# Charge, Grease and Fit: A Minibinder on a Transcriptional Regulator

The target is a transcriptional regulator from Paenibacillaceae, shown here as a sequence that may be one domain of the protein.

Target sequence: MTRENNIFDNMTLQEYLRGAAKRLPEQSASILMILKTKGSMNMNRLTLTAEINRSLLNKFVTPLEVMGLIQLDRYGMTKEYSLTALGEAFLNLK

Starting binder, the first baseline: PSEEELLIELLEQMRRGVIRLRDKLEKARKKEDDDDDDDDFDEEDEEEVYKYLRMPRRELRVLVEGEMKRGGGNEKFTEMATEILRIIDEILA

The predicted pose of the binder on its target:
């Protein structure tokens, strides 16, 4: 029994991230890589860069938002997606 | 970042994400025209959304239950995780 660990003894952060990798659509993984390599961007640019139909964007970003891998920030009239620290860690998995 | 910092980040971002999702779904159900200028949440996409909510719900419930069994040593984690689960349950109700 590993009392030194907090509430995540039964699910390590690495197990969480590996579960995400198995369950995320390939298009969601592509979005993460795009945000890593090209930086934050708005929804229109993201759909064009990822070659995803705008009507399908929520299907691929919602899992990322709910799992904490990306965040949406508002800058005036524009909303931009960017990687979180957890999203960076996800992309650095072996 | 340390594993603890990443876990706090997870909870903070998950909370923001489920709140935003709840708000999108409420707008779609009421079909209101409001200030949100970039949400086009299709009613036909609701079932897809519910599918993805059940995944983090299960994982987060395991995390919360583990903390409760340890005597609730990290109150911040427990409070945030409980709020996230409550919001997810509201969405799925």
């Amino acid at each position: 029994m590993t009392r030194e660990n907090n509430i995540f003894d039964n699910m390590t952060l690495q197990e969480y991230l590996r579960g995400a990798a198995k369950r995320l659509p390939e298009q969601s993984a592509s979005i993460l890589m795009i945000l890593k390599t090209k930086g934050s961007m708005n929804m229109n640019r993201l759909t064009l860069t990822a070659e995803i139909n705008r009507s399908l964007l929520n299907k691929f970003v919602t899992p990322l938002e709910v799992m904490g891998l990306i965040q949406l920030d508002r800058y005036g009239m524009t909303k931009e997606y960017s990687l979180t620290a957890l999203g960076e860690a996800f992309l650095n998995l072996k | 970042p340390s594993e603890e910092e990443l876990l706090i980040e997870l909870l903070e971002q998950m909370r923001r994400g489920v709140i935003r999702l709840r708000d999108k779904l409420e707008k779609a159900r009421k079909k209101e025209d409001d200030d949100d200028d970039d949400d086009d949440f299709d009613e036909e996409d609701e079932e897809e959304v519910y599918k993805y909510l059940r995944m983090p719900r299960r994982e987060l419930r395991v995390l919360v239950e583990g903390e409760m069994k340890r005597g609730g040593g990290n109150e911040k984690f427990t409070e945030m995780a409980t709020e996230i689960l409550r919001i997810i349950d509201e969405i799925l109700a």

Every structure and binding effect described here is a computational inference, not a laboratory observation.

## Helix 1 beside the target's charged strands

The first variant carries Arg20→Leu/Leu21→Gln, both in the binder's helix 1. In the baseline, Arg20 forms a salt bridge with the target's Glu65 and packs on Leu72, with the like-charged Lys79 nearby; Leu21 packs on Thr62. The predicted effect is negative, and the baseline stands. The model settles on no reliable placement for either new side chain. Leucine carries no charge to answer Glu65, which probably contributes.

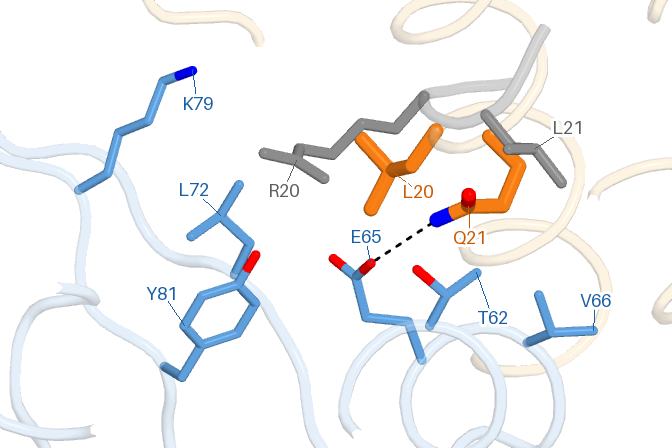
Close-up of Arg20→Leu/Leu21→Gln, with the old side chains in gray, the new ones in orange and target residues Thr62, Glu65, Val66, Leu72, Lys79 and Tyr81 in blue. The close-ups each come from a single predicted structure, whose polar contacts are dashed; the text follows the consensus of the predictions, so the two can differ.

Arg20→Lys/Asp36→Lys tests the same helix position with a different partner. Asp36, in the binder's loop, forms a salt bridge with the target's Lys79. This variant is strongly disfavored by the calculation, so the baseline is kept. Its contacts cannot be read with confidence. Lys20 keeps its positive charge, but Lys36 reverses one, and repulsion from Lys79 is a plausible part of the loss.

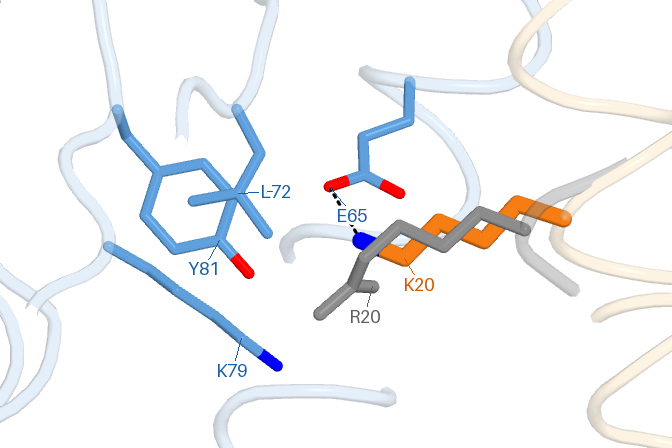
Close-up of Arg20→Lys, with target residues Glu65, Leu72, Lys79 and Tyr81.

## The two ends of helix 1 and the tail of helix 2

Next comes Lys24→Glu/Arg70→Asn. Lys24, late in helix 1, only grazes the target's Asn58 and Glu65. Arg70, near the end of helix 2, reaches the backbone of the target's Asn5 with a side-chain hydrogen bond and packs on Asn6. The variant is expected to be a weaker binder than the baseline, which remains in place. Neither new contact is well defined, though Glu24 would bring negative charge towards Glu65, a likely handicap.

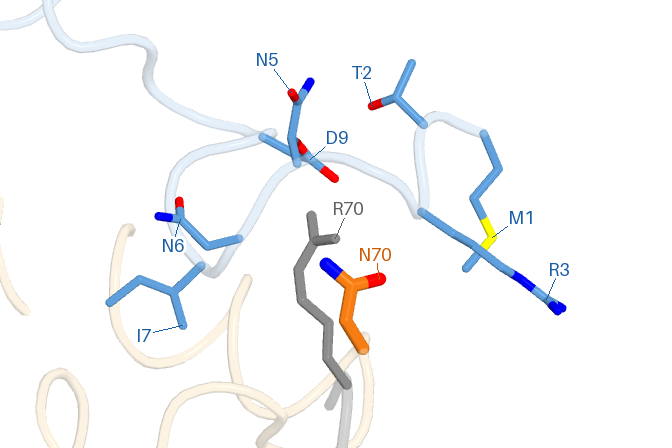
Close-up of Arg70→Asn, the variant laid onto the earlier design's pose, with target residues Met1, Thr2, Arg3, Asn5, Asn6, Ile7 and Asp9.

Leu7→Gln/Arg70→Lys pairs another change at position 70 with one at the start of helix 1, where Leu7 packs on the target's Phe8 and Leu13. The calculation disfavors it, and the baseline does not change. The modelled interface is too uncertain to show what replaces the old contacts. Polar glutamine is probably a poorer match than leucine for two hydrophobic neighbors.

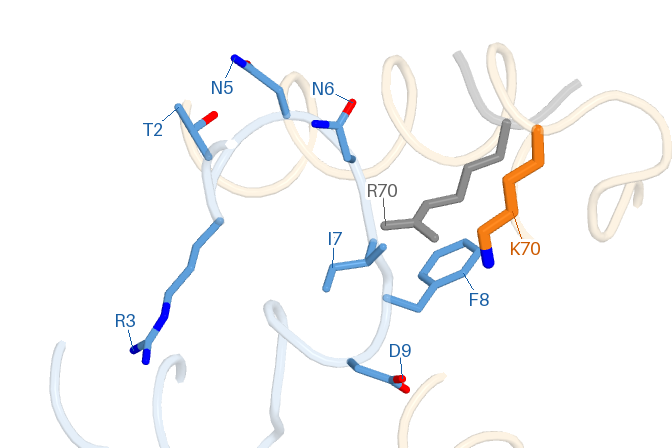
Close-up of Arg70→Lys, with target residues Thr2, Arg3, Asn5, Asn6, Ile7, Phe8 and Asp9.

In Leu10→Glu/Arg70→His, the helix 1 mutation falls one turn further along, where Leu10 packs on the target's Leu86. The predicted effect is negative and large; the baseline holds. No dependable new contacts emerge. Setting a charged glutamate against a greasy leucine is the likelier problem, although the pairing leaves histidine's share unknown.

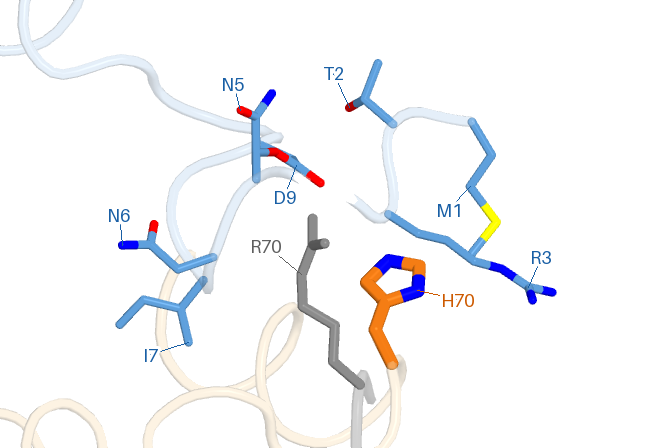
Close-up of Arg70→His, the variant laid onto the earlier design's pose, with target residues Met1, Thr2, Arg3, Asn5, Asn6, Ile7 and Asp9.

## Helix 2 across the target's helical face

Lys24→Tyr/Leu53→Asp joins the lightly engaged helix 1 lysine to a residue in the middle of the interface: Leu53, in helix 2, packs on the target's Val66. The variant is expected to be a much weaker binder, leaving the baseline as it was. The model gives no trustworthy view of the altered contacts. Replacing leucine with a charged aspartate beside Val66 plausibly accounts for some of the drop.

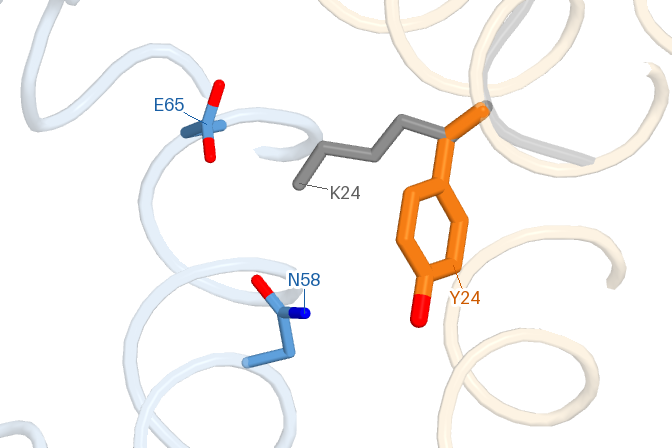
Close-up of Lys24→Tyr, the variant laid onto the earlier design's pose, with target residues Asn58 and Glu65.

Leu53→Thr/Glu59→Arg returns to that position with a smaller, uncharged residue. Glu59, further along helix 2, packs on the target's Tyr16. Here too the calculation is unfavorable, by a plain margin, and the baseline carries on. Neither replacement has a firmly modelled position. Threonine offers less hydrophobic surface than leucine, a possible reason, but the effect of Arg59 cannot be separated from it.

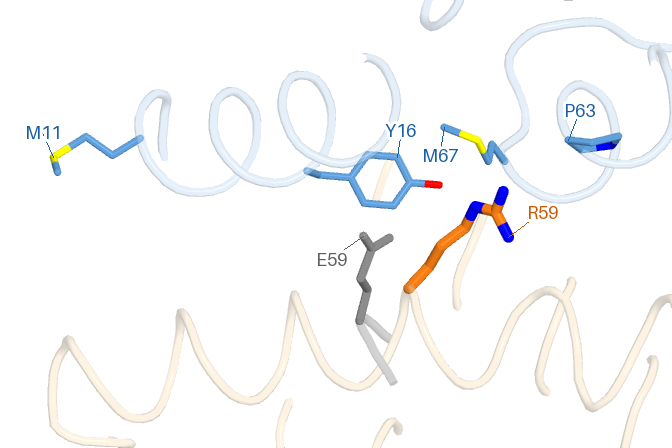
Close-up of Glu59→Arg, with target residues Met11, Tyr16, Pro63 and Met67.

Tyr52→Ile/Arg70→Tyr alters two helix 2 residues. Tyr52 packs on the target's Pro25 and Pro63, while Arg70 has the Asn5 and Asn6 contacts already described. The predicted effect is neutral: the variant is level with the baseline and does not replace it. Ile52 packs on Thr62 and Pro63, and Tyr70 on Phe8. Both new residues still offer hydrophobic surface, which may be why little changes.

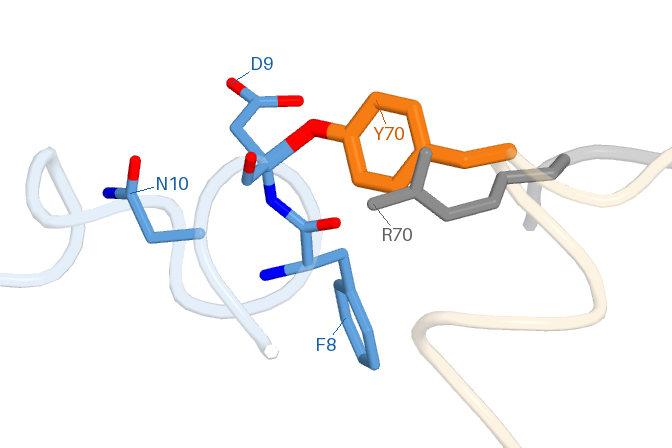
Close-up of Arg70→Tyr, the old binder laid onto the new pose, with target residues Phe8, Asp9 and Asn10.

## Helix 1 and the acidic loop

Leu10→Phe/Asp37→Glu puts an aromatic ring where Leu10 meets Leu86, and lengthens an acidic loop residue that has no steady contact with the target. It is expected to bind less well than the baseline, which is retained. The new arrangement is not resolved. Phenylalanine is still hydrophobic, so its larger size may be what fits poorly.

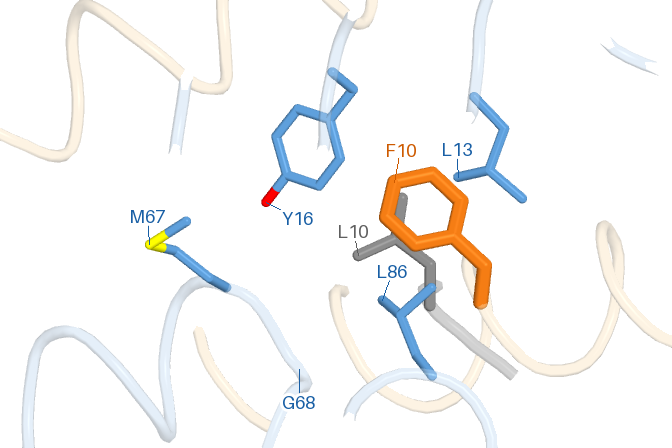
Close-up of Leu10→Phe, with target residues Leu13, Tyr16, Met67, Gly68 and Leu86.

Glu3→Trp/Arg20→Met combines the first turn of helix 1 with the residue that pairs with Glu65. Glu3 has no lasting target contact in the baseline. The predicted effect is negative, and the baseline goes forward unchanged. What Trp3 and Met20 touch remains unclear. Methionine, like leucine before it, cannot form the salt bridge to Glu65, a likely cost.

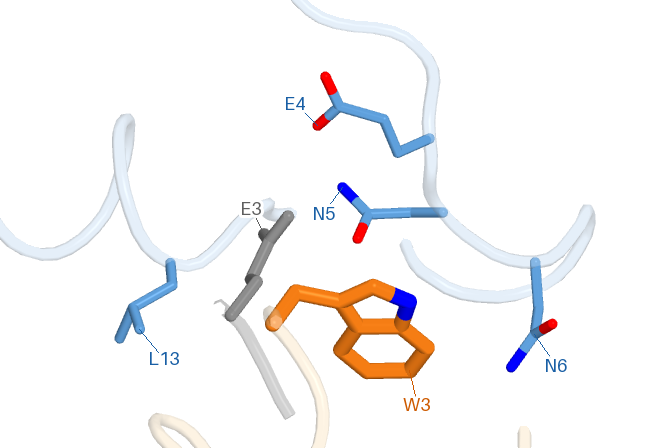
Close-up of Glu3→Trp, with target residues Glu4, Asn5, Asn6 and Leu13.

## The seam between helices 1 and 2

Met14→Phe/Glu48→Trp adds two aromatic rings. Met14, in helix 1, sits at the fringe of the target's Tyr16, Val66 and Met67; Glu48, at the start of helix 2, packs on Lys59. The calculation disfavors this variant, and the baseline survives. The pose is too uncertain for a contact-by-contact reading, but Trp48 gives up a negative charge beside Lys59, which may matter.

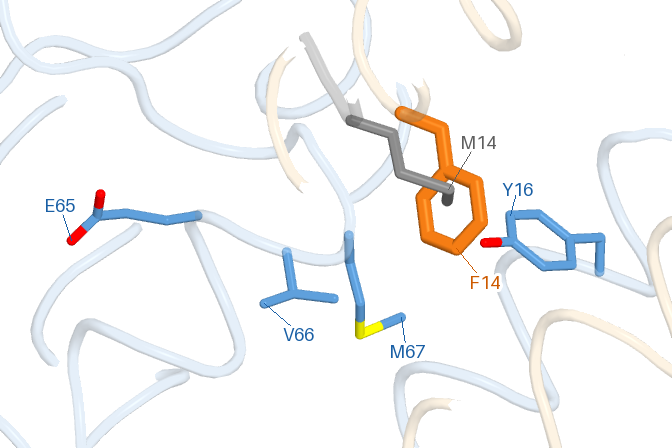
Close-up of Met14→Phe, with target residues Tyr16, Glu65, Val66 and Met67.

Asp40→Met/Arg70→Pro pairs a loop residue that lightly brushes the target's Asn58 with the familiar arginine in helix 2. The result is a predicted tie, so the baseline is not replaced. Met40 makes a hydrogen bond to Asn58 through its own backbone, while Pro70 has no steady target contact. The new bond may offset what Arg70 gives up, though the contacts do not prove it.

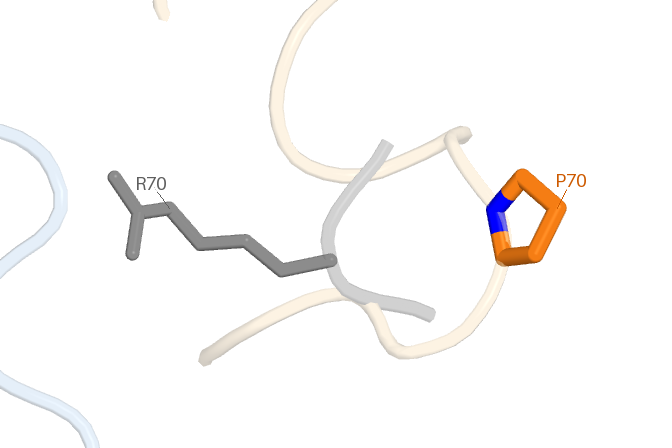
Close-up of Arg70→Pro, the old binder laid onto the new pose, with no target residue close enough to be drawn.

Met14→Ser/Glu59→Asp makes two side chains smaller. Met14 still has only its marginal contacts, and Glu59 still packs on Tyr16. This variant is favored by the calculation and becomes the new baseline. Ser14's side chain hydrogen-bonds to the backbone of Val66; Asp59 packs on Met11 and Tyr16 and forms a salt bridge with the target's Arg23. Elsewhere, Glu9 now packs on Ala85 and Val62 on Met11, while Arg70 loses Asn6. The added polar and charged pairings are a reasonable explanation, but the two mutations cannot be ranked.

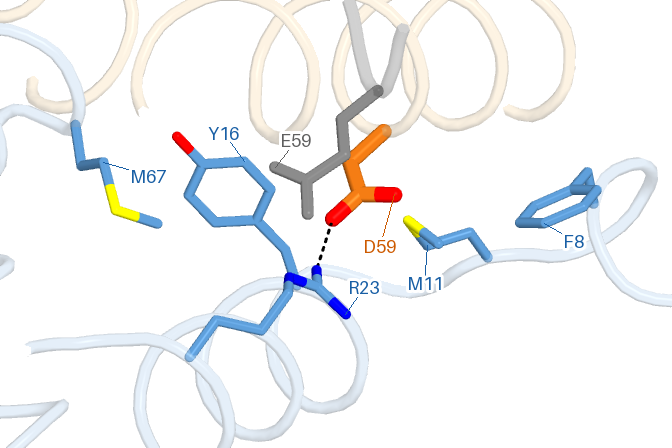
Close-up of Glu59→Asp, with target residues Phe8, Met11, Tyr16, Arg23 and Met67.

Leu7→Ala/Asp37→Lys is built on that new baseline, in which Leu7 packs on Leu13 and Asp37 lies at the edge of the target's Arg54. It is expected to be a far weaker binder, so the baseline stays. Neither new residue keeps a steady contact, and nearby Glu3 loses Leu13 while Leu6 loses Ala85 and Leu86. Alanine's smaller hydrophobic surface probably contributes.

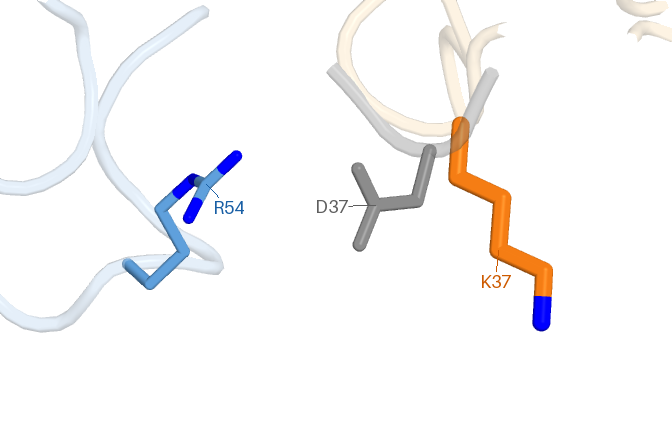
Close-up of Asp37→Lys, with target residue Arg54.

## Helix 2 from Asp45 to position 62

Glu48→Asn/Val62→Ala changes two helix 2 residues: Glu48 packs on Lys59, and Val62 on Met11. The predicted effect is positive and large, and this variant takes over as the baseline. Asn48 has no steady contact. Ala62 still packs on Met11 and adds a backbone-to-backbone hydrogen bond with it. Asp45 gains a hydrogen bond to Asn58, and Tyr52 moves from Pro25 and Pro63 onto Asn58, although Asp38 loses a salt bridge with Lys79. Alanine's small size may allow the closer backbone approach.

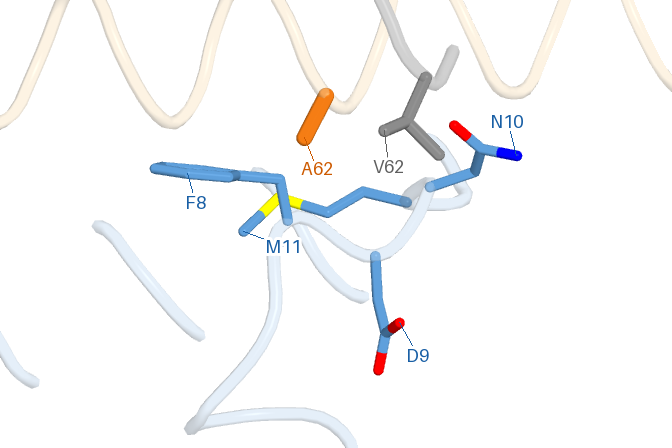
Close-up of Val62→Ala, with target residues Phe8, Asp9, Asn10 and Met11.

Asp45→Glu/Tyr52→Asn alters two residues engaged by the current baseline: Asp45 hydrogen-bonds to and packs on Asn58, and Tyr52 packs on Asn58, Lys59 and Thr62. The predicted effect is negative, and the baseline remains. Glu45 forms a salt bridge with Arg54 instead, and Asn52 retains only Lys59. Asn48 gains contacts with Ser55, Asn58 and Lys59, but Gln13 loses Thr84 and Leu21 loses Thr62. Asparagine's smaller, polar side chain probably covers this surface less well than tyrosine.

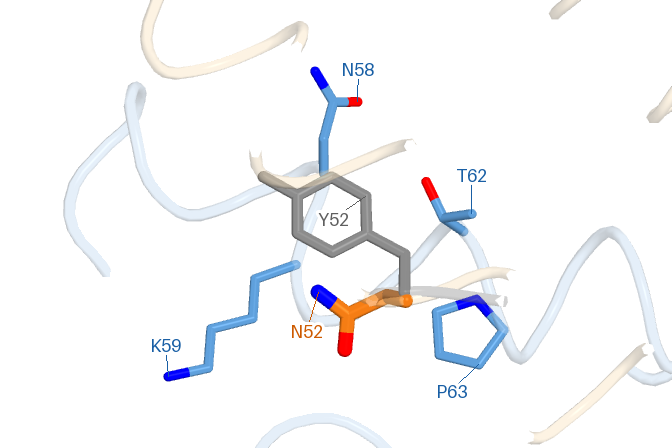
Close-up of Tyr52→Asn, with target residues Asn58, Lys59, Thr62 and Pro63.

The overall best is therefore the Glu48→Asn/Val62→Ala variant, which also carries Met14→Ser and Glu59→Asp. It is predicted to bind far more strongly than the starting design.

Final binder sequence: PSEEELLIELLEQSRRGVIRLRDKLEKARKKEDDDDDDDDFDEEDEENVYKYLRMPRRDLRALVEGEMKRGGGNEKFTEMATEILRIIDEILA

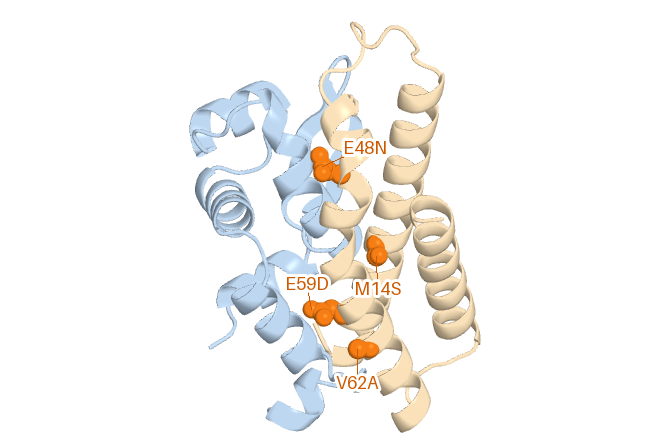
The whole final complex, with the target in pale blue, the binder in pale orange and the side chains that differ from the start as orange spheres.

## What this target wants from a binder

The predictions favor a hydrophobic edge on helix 1. Leu7 and Leu10 face Leu13, Tyr16 and Leu86, and every replacement tried there, whether polar, charged, smaller or aromatic, comes with a loss. Arginine suits position 20, opposite Glu65; leucine, methionine and even lysine accompany weaker predictions. All these changes had partners, so the individual costs remain uncertain.

On helix 2, position 52 favors a sizeable hydrophobic side chain: isoleucine holds level, while asparagine appears in a weaker variant. Aspartate at 59 can pair with Arg23, whereas arginine there would place like charges together. A small residue at 62 goes with the backbone bond to Met11, and Asp45 engages Asn58. Serine at 14 reaches the Val66 backbone. Position 48 needs no firm contact in the best design, so its asparagine may matter less than its neighbors. Leucine at 53 is the safer choice, though it makes no notable contact in the final model.

Acidic loop residues suit the nearby Lys79, and lysine at 36 or 37 accompanies large predicted losses. Position 70 looks more tolerant, since tyrosine and proline both appear in level variants. What to avoid, then, is charge against the hydrophobic edge, positive charge in the acidic loop, and bulky aromatics added at 10, 14 or 48 without a clear place to go.